# A nanobody against a bacterial ribonuclease domain

Target sequence: MPIDEERALLDSLKHVDDGTIPNGNLSRRWAIPFRNRYGDLPSGSYREYRVAPPLGITNAGPRRIVKNIDTGEVYYTWTHYEDAGEPAFVRIR

Starting nanobody sequence: DVQLVESGGGLVQAGGSLRVSCAASGRSLSTDTVGWFRQAPGKEREFVAAIIILLGSIYYADSVKGRFTISRDSAKNTVYLQMNSLKPEDTAVYYCAAVPELLLGLWNKPEEYDYWGQGTQVTVSS

The predicted pose of the binder on its target:
């Protein structure tokens, strides 16, 4: 069954919240440091987590959860981090 | 940072239809959750409908399902609420609200929204 973007995000968030690692390709480069090199997010220590791509996309895609491990704030990104003219990140909590 | 202006309210007879609009300025709503709420005199503010714009997720209160439709026009930075089969109990001031967050499971809670319009009156006569 195809998985929609909200469901994919919720599935990855559950792993982030539980401290578990998803099966398959999502486990690759899971919970790795995110540098925040363009300053799009407030200063802090961040980890990034993969989110499943939409139906019909075979690579991992750009979708990530980014968590501030100092504060617990959580963000979602769906484009390459450097896209101009649109927000690269949206807050979840 | 975003300003919301509702319009399209008015007086309509029961069974009629009305479309209210929420026009946003100051920034795009492309990453916002936008909700419609209503408040009748002497009652608490009540959730009506919401859209998590980035995800395309749409939610309705049980009392309006099948009668109301939320939609958006990204070019106009505007969210609409089409209200059909209106009843006198739909009489209220209708407010739109926005927050630049994905309100996953929290879209029906008015305290989660940071920006509010001033409201538009909808009156449904019997």
């Amino acid at each position: 069954m195809p998985i929609d973007e909200e469901r994919a995000l919720l599935d990855s968030l559950k792993h982030v919240d539980d401290g578990t690692i998803p099966n398959g390709n999502l486990s690759r480069r899971w919970a790795i440091p995110f540098r925040n090199r363009y300053g799009d997010l407030p200063s802090g220590s961040y980890r990034e987590y993969r989110v499943a791509p939409p139906l019909g996309i075979t690579n991992a895609g750009p979708r990530r959860i980014v968590k501030n491990i100092d504060t617990g704030e959580v963000y979602y990104t769906w484009t390459h981090y450097e896209d101009a003219g649109e927000p690269a990140f949206v807050r979840i909590r | 940072d975003v300003q919301l202006v509702e319009s399209g309210g008015g007086l309509v007879q029961a069974g009629g239809s009305l479309r209210v609009s929420c026009a946003a300025s100051g920034r795009s709503l492309s990453t916002d959750t936008v909700g419609w709420f209503r408040q009748a005199p002497g009652k608490e503010r009540e959730f009506v409908a919401a859209i998590i714009i980035l995800l395309g997720s749409i939610y309705y209160a049980d009392s309006v399902k099948g009668r109301f439709t939320i939609s958006r026009d990204s070019a106009k930075n505007t969210v609409y609420l089409q209200m059909n089969s209106l009843k006198p109990e739909d009489t209220a001031v209708y407010y739109c609200a926005a927050v630049p967050e994905l309100l996953l499971g929290l879209w029906n809670k008015p305290e989660e929204y940071d920006y509010w319009g001033q409201g538009t009156q909808v009156t449904v006569s019997s």

The target was a ribonuclease domain-containing protein from the Terrabacteria group, possibly a single domain of it. Every structure and outcome described here was computed, and none rests on a binding measurement. Residues were numbered sequentially along each chain, not by an antibody scheme.

The site joined a target helix bearing Glu5, Glu6, Leu9 and Leu10 to a neighboring surface of strands and loops that included Tyr76, Trp78, Val90 and Arg91. The nanobody reached it with all three binding loops: CDR1 lay against Trp78 and Val90, CDR2 spanned the aromatic residues and the glutamates, and CDR3 ran between the helix and the target's terminal strand. Each design carried one edit to the baseline, the best design up to that point.

## The leucines of CDR3 and CDR2

Leu102Ile altered a CDR3 residue that rested on the target's Tyr76 and Val90 and hydrogen-bonded, backbone to backbone, with its Arg91. The edit was predicted to be advantageous and entered the baseline. Isoleucine kept those contacts, reached the target's Ile92 and added a backbone hydrogen bond to Arg93. That arginine also gained a salt bridge from the binder's Glu101 and packing from Glu101 and Leu103. Branching at the beta carbon favors an extended backbone, which probably helped the loop pair with the target strand.

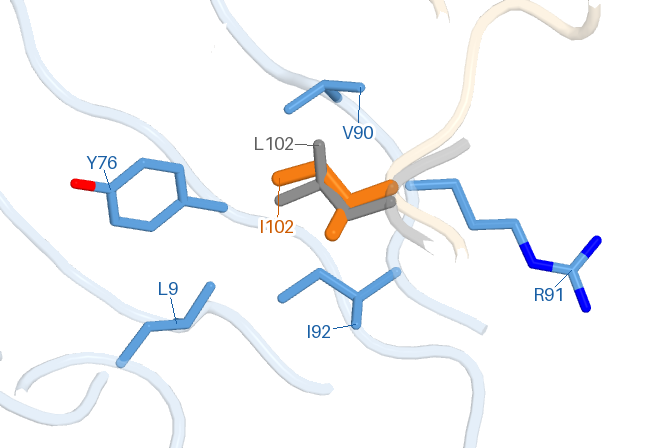
Leu102Ile near Tyr76, Val90, Arg91 and Ile92, with the old side chain gray, the new one orange and target residues blue. Throughout, dashed lines are the polar contacts of just the one model drawn; some don't hold up in repeat predictions, and the text doesn't count them.

In this baseline, the binder's Leu104 packed against the target's Leu10 and Ile92 and shared a backbone hydrogen bond with Arg93. Leu104Tyr was computed to be strongly unfavorable. No reliable binding mode emerged, perhaps because a long, rigid ring could not fit between helix and strand as leucine did.

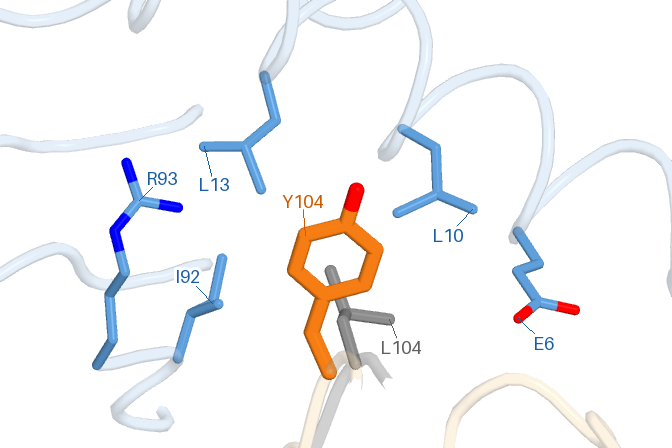
Leu104Tyr beside the target's Leu10, Ile92 and Arg93.

Leu54Asp placed a carboxylate in CDR2, where leucine had lain against the target's Tyr76 and Trp78. It was predicted to be severely damaging, and the nanobody could not be placed with confidence. Aspartate would have given up nonpolar contact and shed water against aromatic rings that offered little compensation.

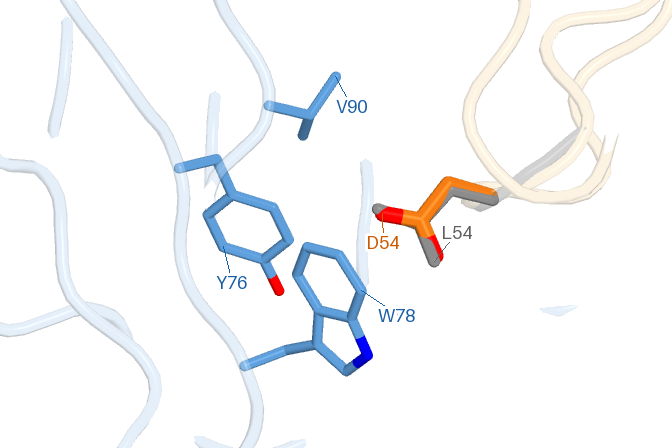
Leu54Asp, laid onto the baseline pose, with the target's Tyr76, Trp78 and Val90.

## The margins of the interface

The binder's Pro100, early in CDR3, only grazed the target's Val90. Pro100Arg was predicted to be tolerated, with no clear gain, so proline stayed. Arginine made equally marginal contact, and a hydrogen bond involving the backbone between the binder's Glu112 and the target's Arg93 disappeared. The flexible side chain may simply have found room in solvent.

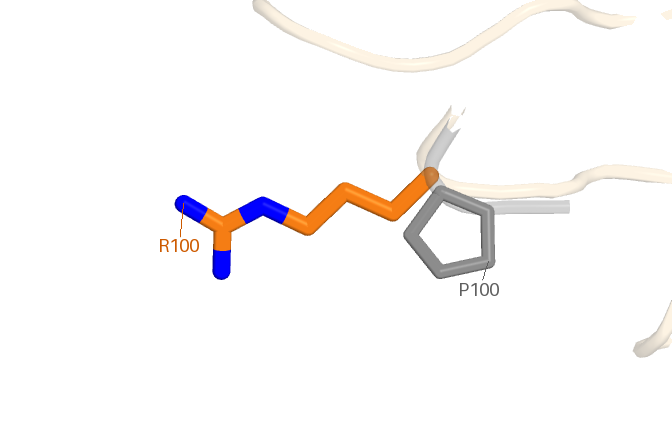
Pro100Arg, with no target residue close enough to be drawn.

Glu101Gly removed the binder side chain that lay along the target's Arg91 and Arg93 and formed a salt bridge with the latter. This design was expected to be a far weaker binder. Its position on the target was uncertain. Lost charge pairing, lost packing and a more flexible backbone could all have contributed.

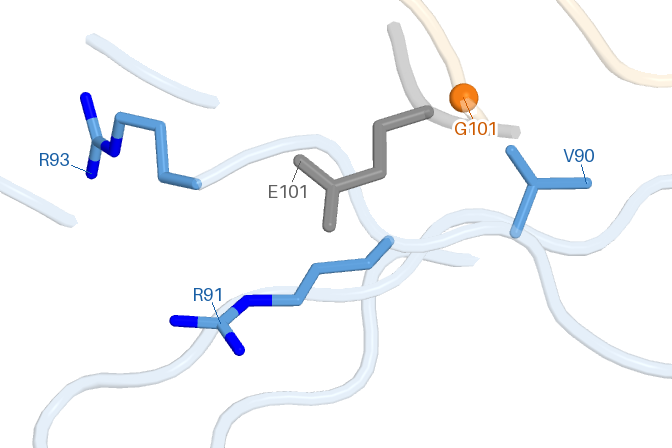
Glu101Gly near the target's Val90, Arg91 and Arg93.

In CDR2, Gly56 just brushed the target's Met1. Gly56Phe was predicted to destabilize the complex greatly, and no dependable arrangement was found. So faint a contact hardly explained this; the loop may have needed a backbone turn that suits glycine, or lacked space for a ring.

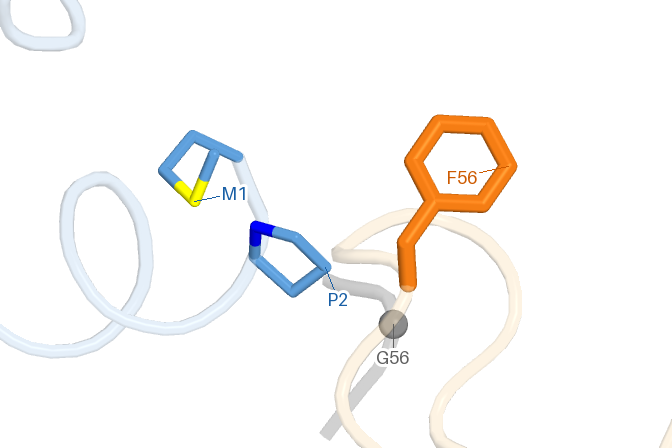
Gly56Phe beside the target's Met1 and Pro2.

Leu106Tyr enlarged a CDR3 side chain that leaned on the target's Arg93. The change was computed to be unfavorable. Although aromatic rings often stack on arginine, this tyrosine made no persistent contact with the target.

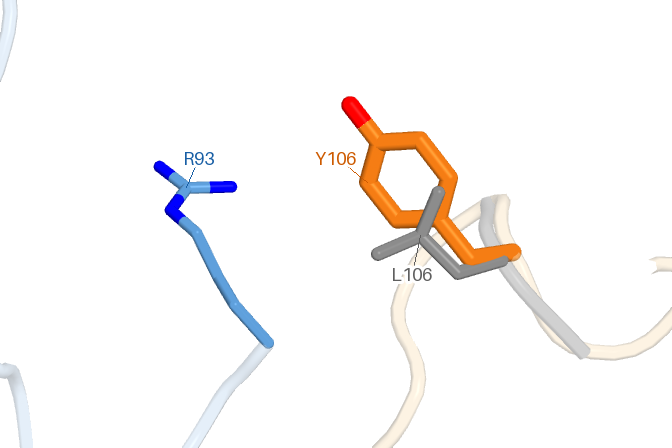
Leu106Tyr with the target's Arg93.

Leu106Gly instead stripped away that side chain and its packing on Arg93. The predicted stability of the complex was essentially unchanged, and the baseline kept leucine. Glycine had no lasting target contact either, so the packing appeared dispensable. Tyrosine's penalty therefore more likely came from accommodating its bulk than from losing leucine.

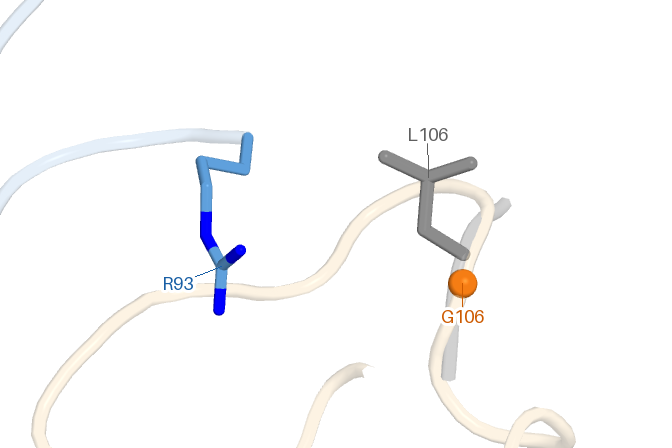
Leu106Gly with the target's Arg93.

## The nonpolar patch and its rim

Thr31 of CDR1 sat against the target's Trp78, Pro87 and Val90. Thr31Asn was predicted to be tolerated but brought no clear advantage and was not adopted. Asparagine retained only Val90, which the binder's Leu54 now touched as well. A small, neutral polar residue seemed adequate here, perhaps helped by that compensation.

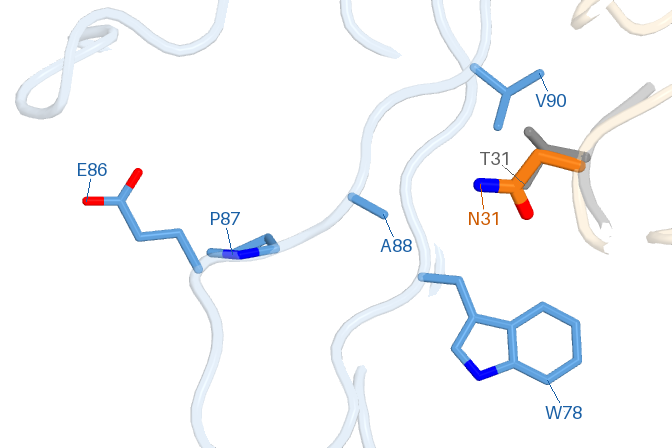
Thr31Asn among the target's Trp78, Glu86, Pro87 and Val90.

Leu104Gly deleted the CDR3 side chain that contacted the target's Leu10 and Ile92. A much weaker binder was expected, and the model did not settle on a convincing complex. Glycine could in principle still bond to the backbone of Arg93, but it would leave the nonpolar surface unfilled and loosen the loop.

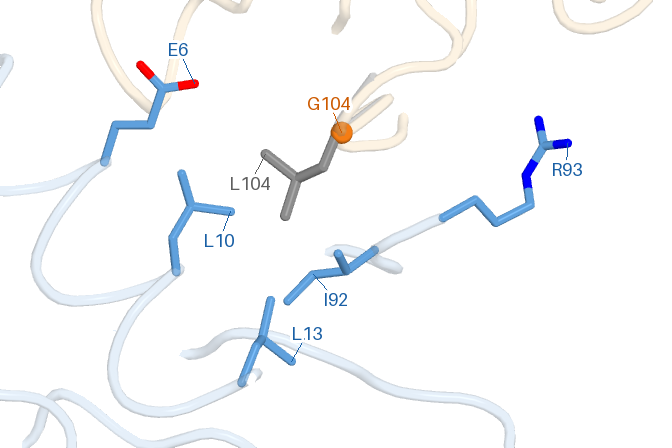
Leu104Gly, laid onto the baseline pose, near the target's Leu10, Ile92 and Arg93.

Leu104Lys offered the same two target residues a long chain with a charged tip. This edit was computed to be highly unfavorable, again without a trustworthy pose. Lysine probably could neither pack like a branched hydrocarbon nor offset burial of its charge, despite the target's nearby Glu6. Together, the edits at this position suggested a need for both leucine's size and its nonpolar character.

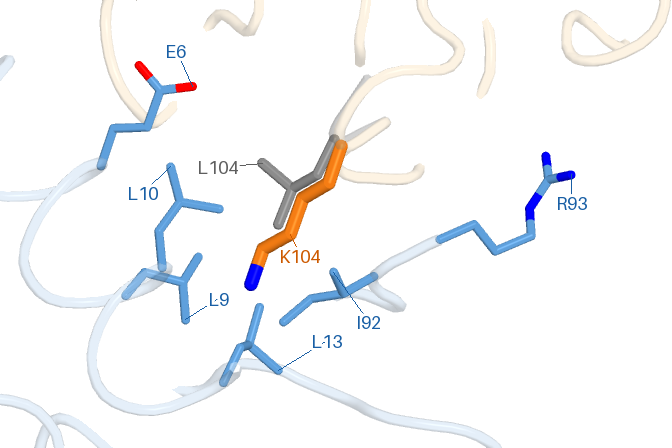
Leu104Lys, laid onto the baseline pose, near the target's Glu6, Leu9, Leu10 and Ile92.

Leu54Ile shifted the branch point of the CDR2 side chain lying on the target's Tyr76 and Trp78. It was predicted to be about neutral, and leucine remained. Isoleucine held Trp78 but not Tyr76, while the binder's Leu55 picked up the target's Leu9. An aliphatic residue of equal size apparently allowed the packing to redistribute at little cost.

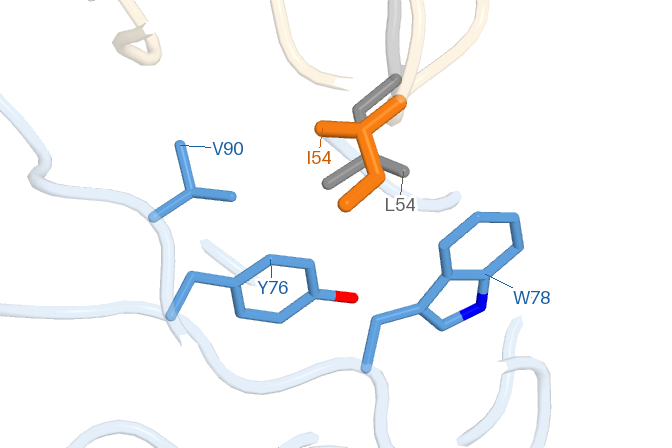
Leu54Ile with the target's Tyr76, Trp78 and Val90.

Pro100Leu put a branched hydrocarbon where the binder's proline scarcely met the target's Val90. The predictions showed it to be very damaging. Leucine came no closer to engaging Val90, and the target's Arg93 lost its packing with Leu103 and its hydrogen bonds with Leu104 and Glu112. Since arginine had been tolerated, proline itself was not essential; leucine may have sought nonpolar neighbors and pulled CDR3 out of alignment.

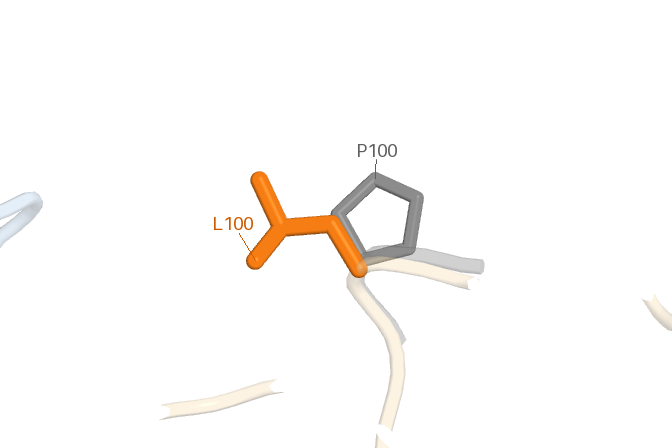
Pro100Leu, with no target residue within drawing range.

With Leu54Tyr, an aromatic ring replaced the binder's aliphatic contact with Tyr76 and Trp78 of the target. The complex was predicted to be strongly destabilized, and its geometry was left unresolved. Given the results with aspartate and isoleucine, this spot seemed to require a nonpolar group of moderate size, which tyrosine probably exceeded.

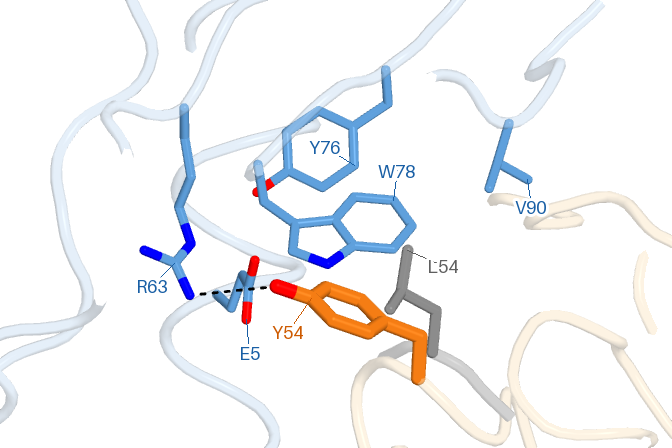
Leu54Tyr near the target's Arg63, Tyr76, Trp78 and Val90.

The adjacent Leu55 lay across Glu5 and Glu6 of the target helix. Leu55Pro was expected to bind far more weakly. No well-defined pose resulted. Proline shortens the side chain, removes the backbone amide hydrogen and restricts rotation, so it may have distorted CDR2 as well as sacrificing contact.

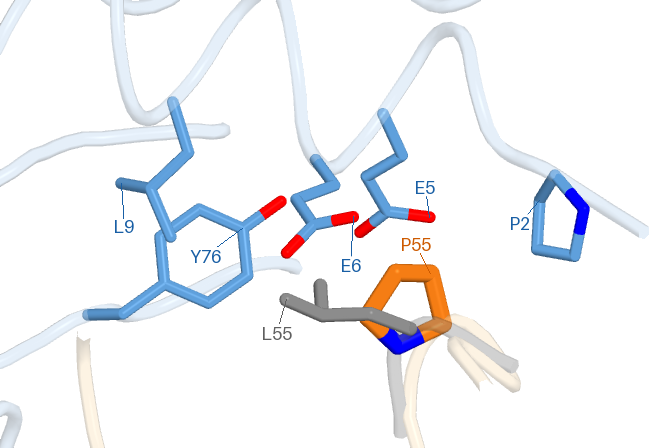
Leu55Pro, laid onto the baseline pose, near the target's Glu5, Glu6, Leu9 and Tyr76.

## The polar contacts at Glu6 and the edge by Trp78

The binder's Tyr59 donated a hydrogen bond to the target's Glu6. Tyr59Phe, which removed only the hydroxyl, was computed to be very unfavorable. The binding mode became uncertain, plausibly because the carboxylate now faced a nonpolar ring with no donor to offer.

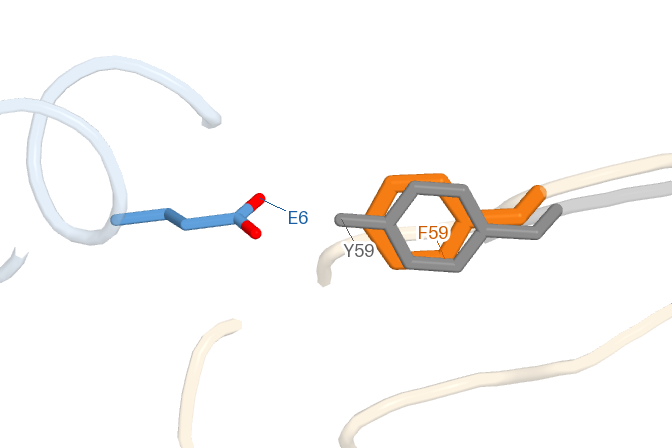
Tyr59Phe with the target's Glu6.

Tyr59Lys exchanged the same hydrogen-bonding ring for a flexible chain ending in an amine. It was predicted to stabilize the complex and was carried into the baseline alongside Ile102. Lysine formed a salt bridge with the target's Glu6. Taken with phenylalanine, this implied that the position needed a polar partner for the carboxylate more than it needed a ring, and that a positive donor served better than a neutral one.

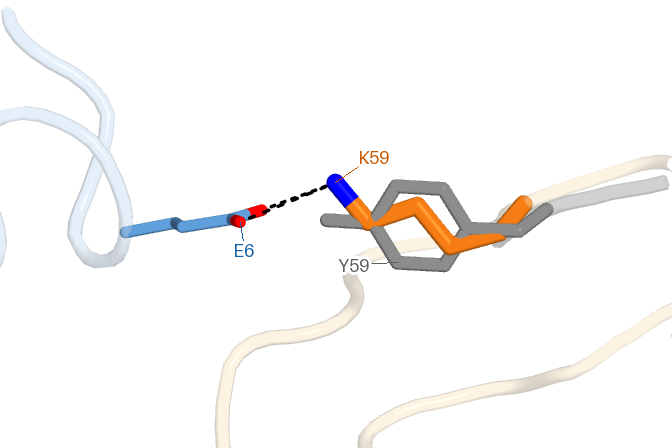
Tyr59Lys with the target's Glu6.

Ser57 of CDR2 also hydrogen-bonded to the target's Glu6. Against the updated baseline, Ser57His was predicted to be highly damaging, and no credible placement was obtained. Histidine can donate a hydrogen bond, but its ring was probably too large to do so from where the short serine had.

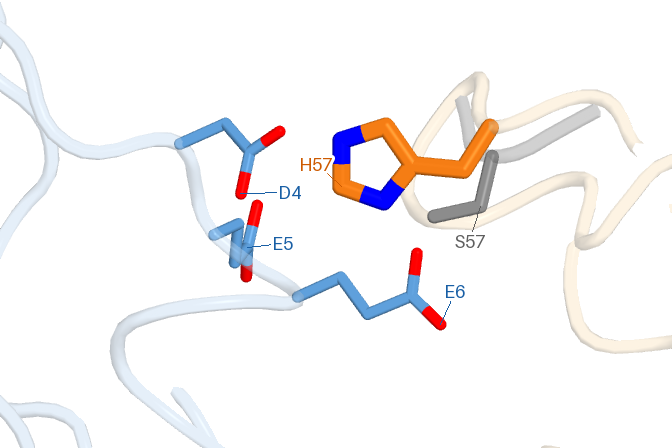
Ser57His beside the target's Asp4, Glu5 and Glu6.

Thr31Asp introduced a negative charge at the CDR1 residue that, in this baseline, touched the target's Trp78 and Val90. It was computed to destabilize the complex substantially. Aspartate kept only Val90, and the binder's Leu104 lost its backbone bond to the target's Arg93. The similarly shaped asparagine had also lost Trp78 yet was tolerated, albeit in the earlier baseline. Charge was thus the likelier cause, whether through desolvation or repulsion from the target's Glu86.

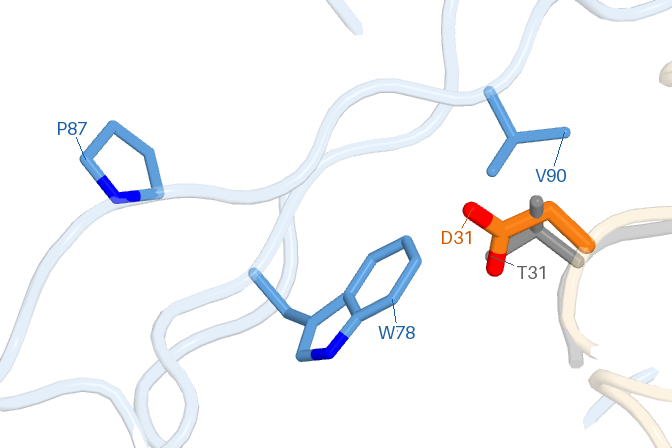
Thr31Asp near the target's Trp78, Pro87 and Val90.

## The interface as a whole

The best design was Leu102Ile/Tyr59Lys. It was expected to be a much stronger binder than the starting nanobody, although its modelled interface was only moderately confident.

Final sequence: DVQLVESGGGLVQAGGSLRVSCAASGRSLSTDTVGWFRQAPGKEREFVAAIIILLGSIKYADSVKGRFTISRDSAKNTVYLQMNSLKPEDTAVYYCAAVPEILLGLWNKPEEYDYWGQGTQVTVSS

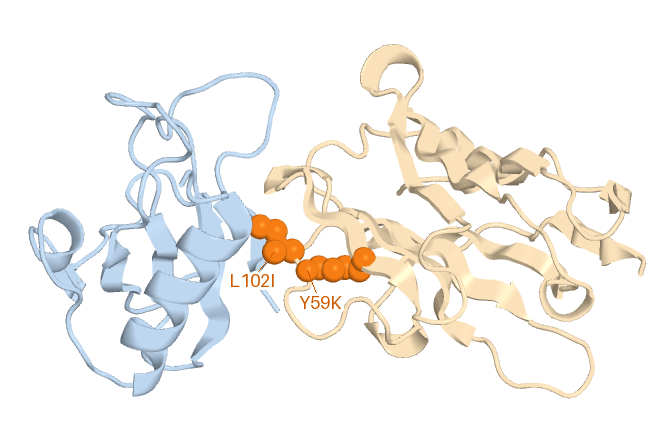
The final complex, with the target pale blue, the binder pale orange and the side chains changed by Leu102Ile/Tyr59Lys as orange spheres.

The predictions favored a CDR3 that paired its backbone with the target's Arg91 and Arg93 while filling the space between strand and helix. Isoleucine at binder position 102 covered the target's Leu9, Tyr76, Val90 and Ile92, and leucine at 104 covered Leu9, Leu10 and Ile92. Glutamate at 101 complemented Arg93, which in the final model also formed a salt bridge with the binder's Glu112.

In CDR2, the predictions favored leucine or isoleucine at 54 against the target's aromatic residues, leucine at 55 and glycine at 56. The target's Glu6 was best served by a small donor at 57 and a positively charged one at 59. In CDR1, position 31 accepted threonine or asparagine, beside a Ser30 that hydrogen-bonded to the target's Glu86.

They disfavored aromatic rings at 54, 56, 57, 104 and 106, aspartate at 31 or 54, lysine at 104, glycine at 101 or 104, and loss of the donor at 59. Proline at 55 and leucine at 100 were also computed to be costly, the latter showing that a residue with almost no target contact could still matter.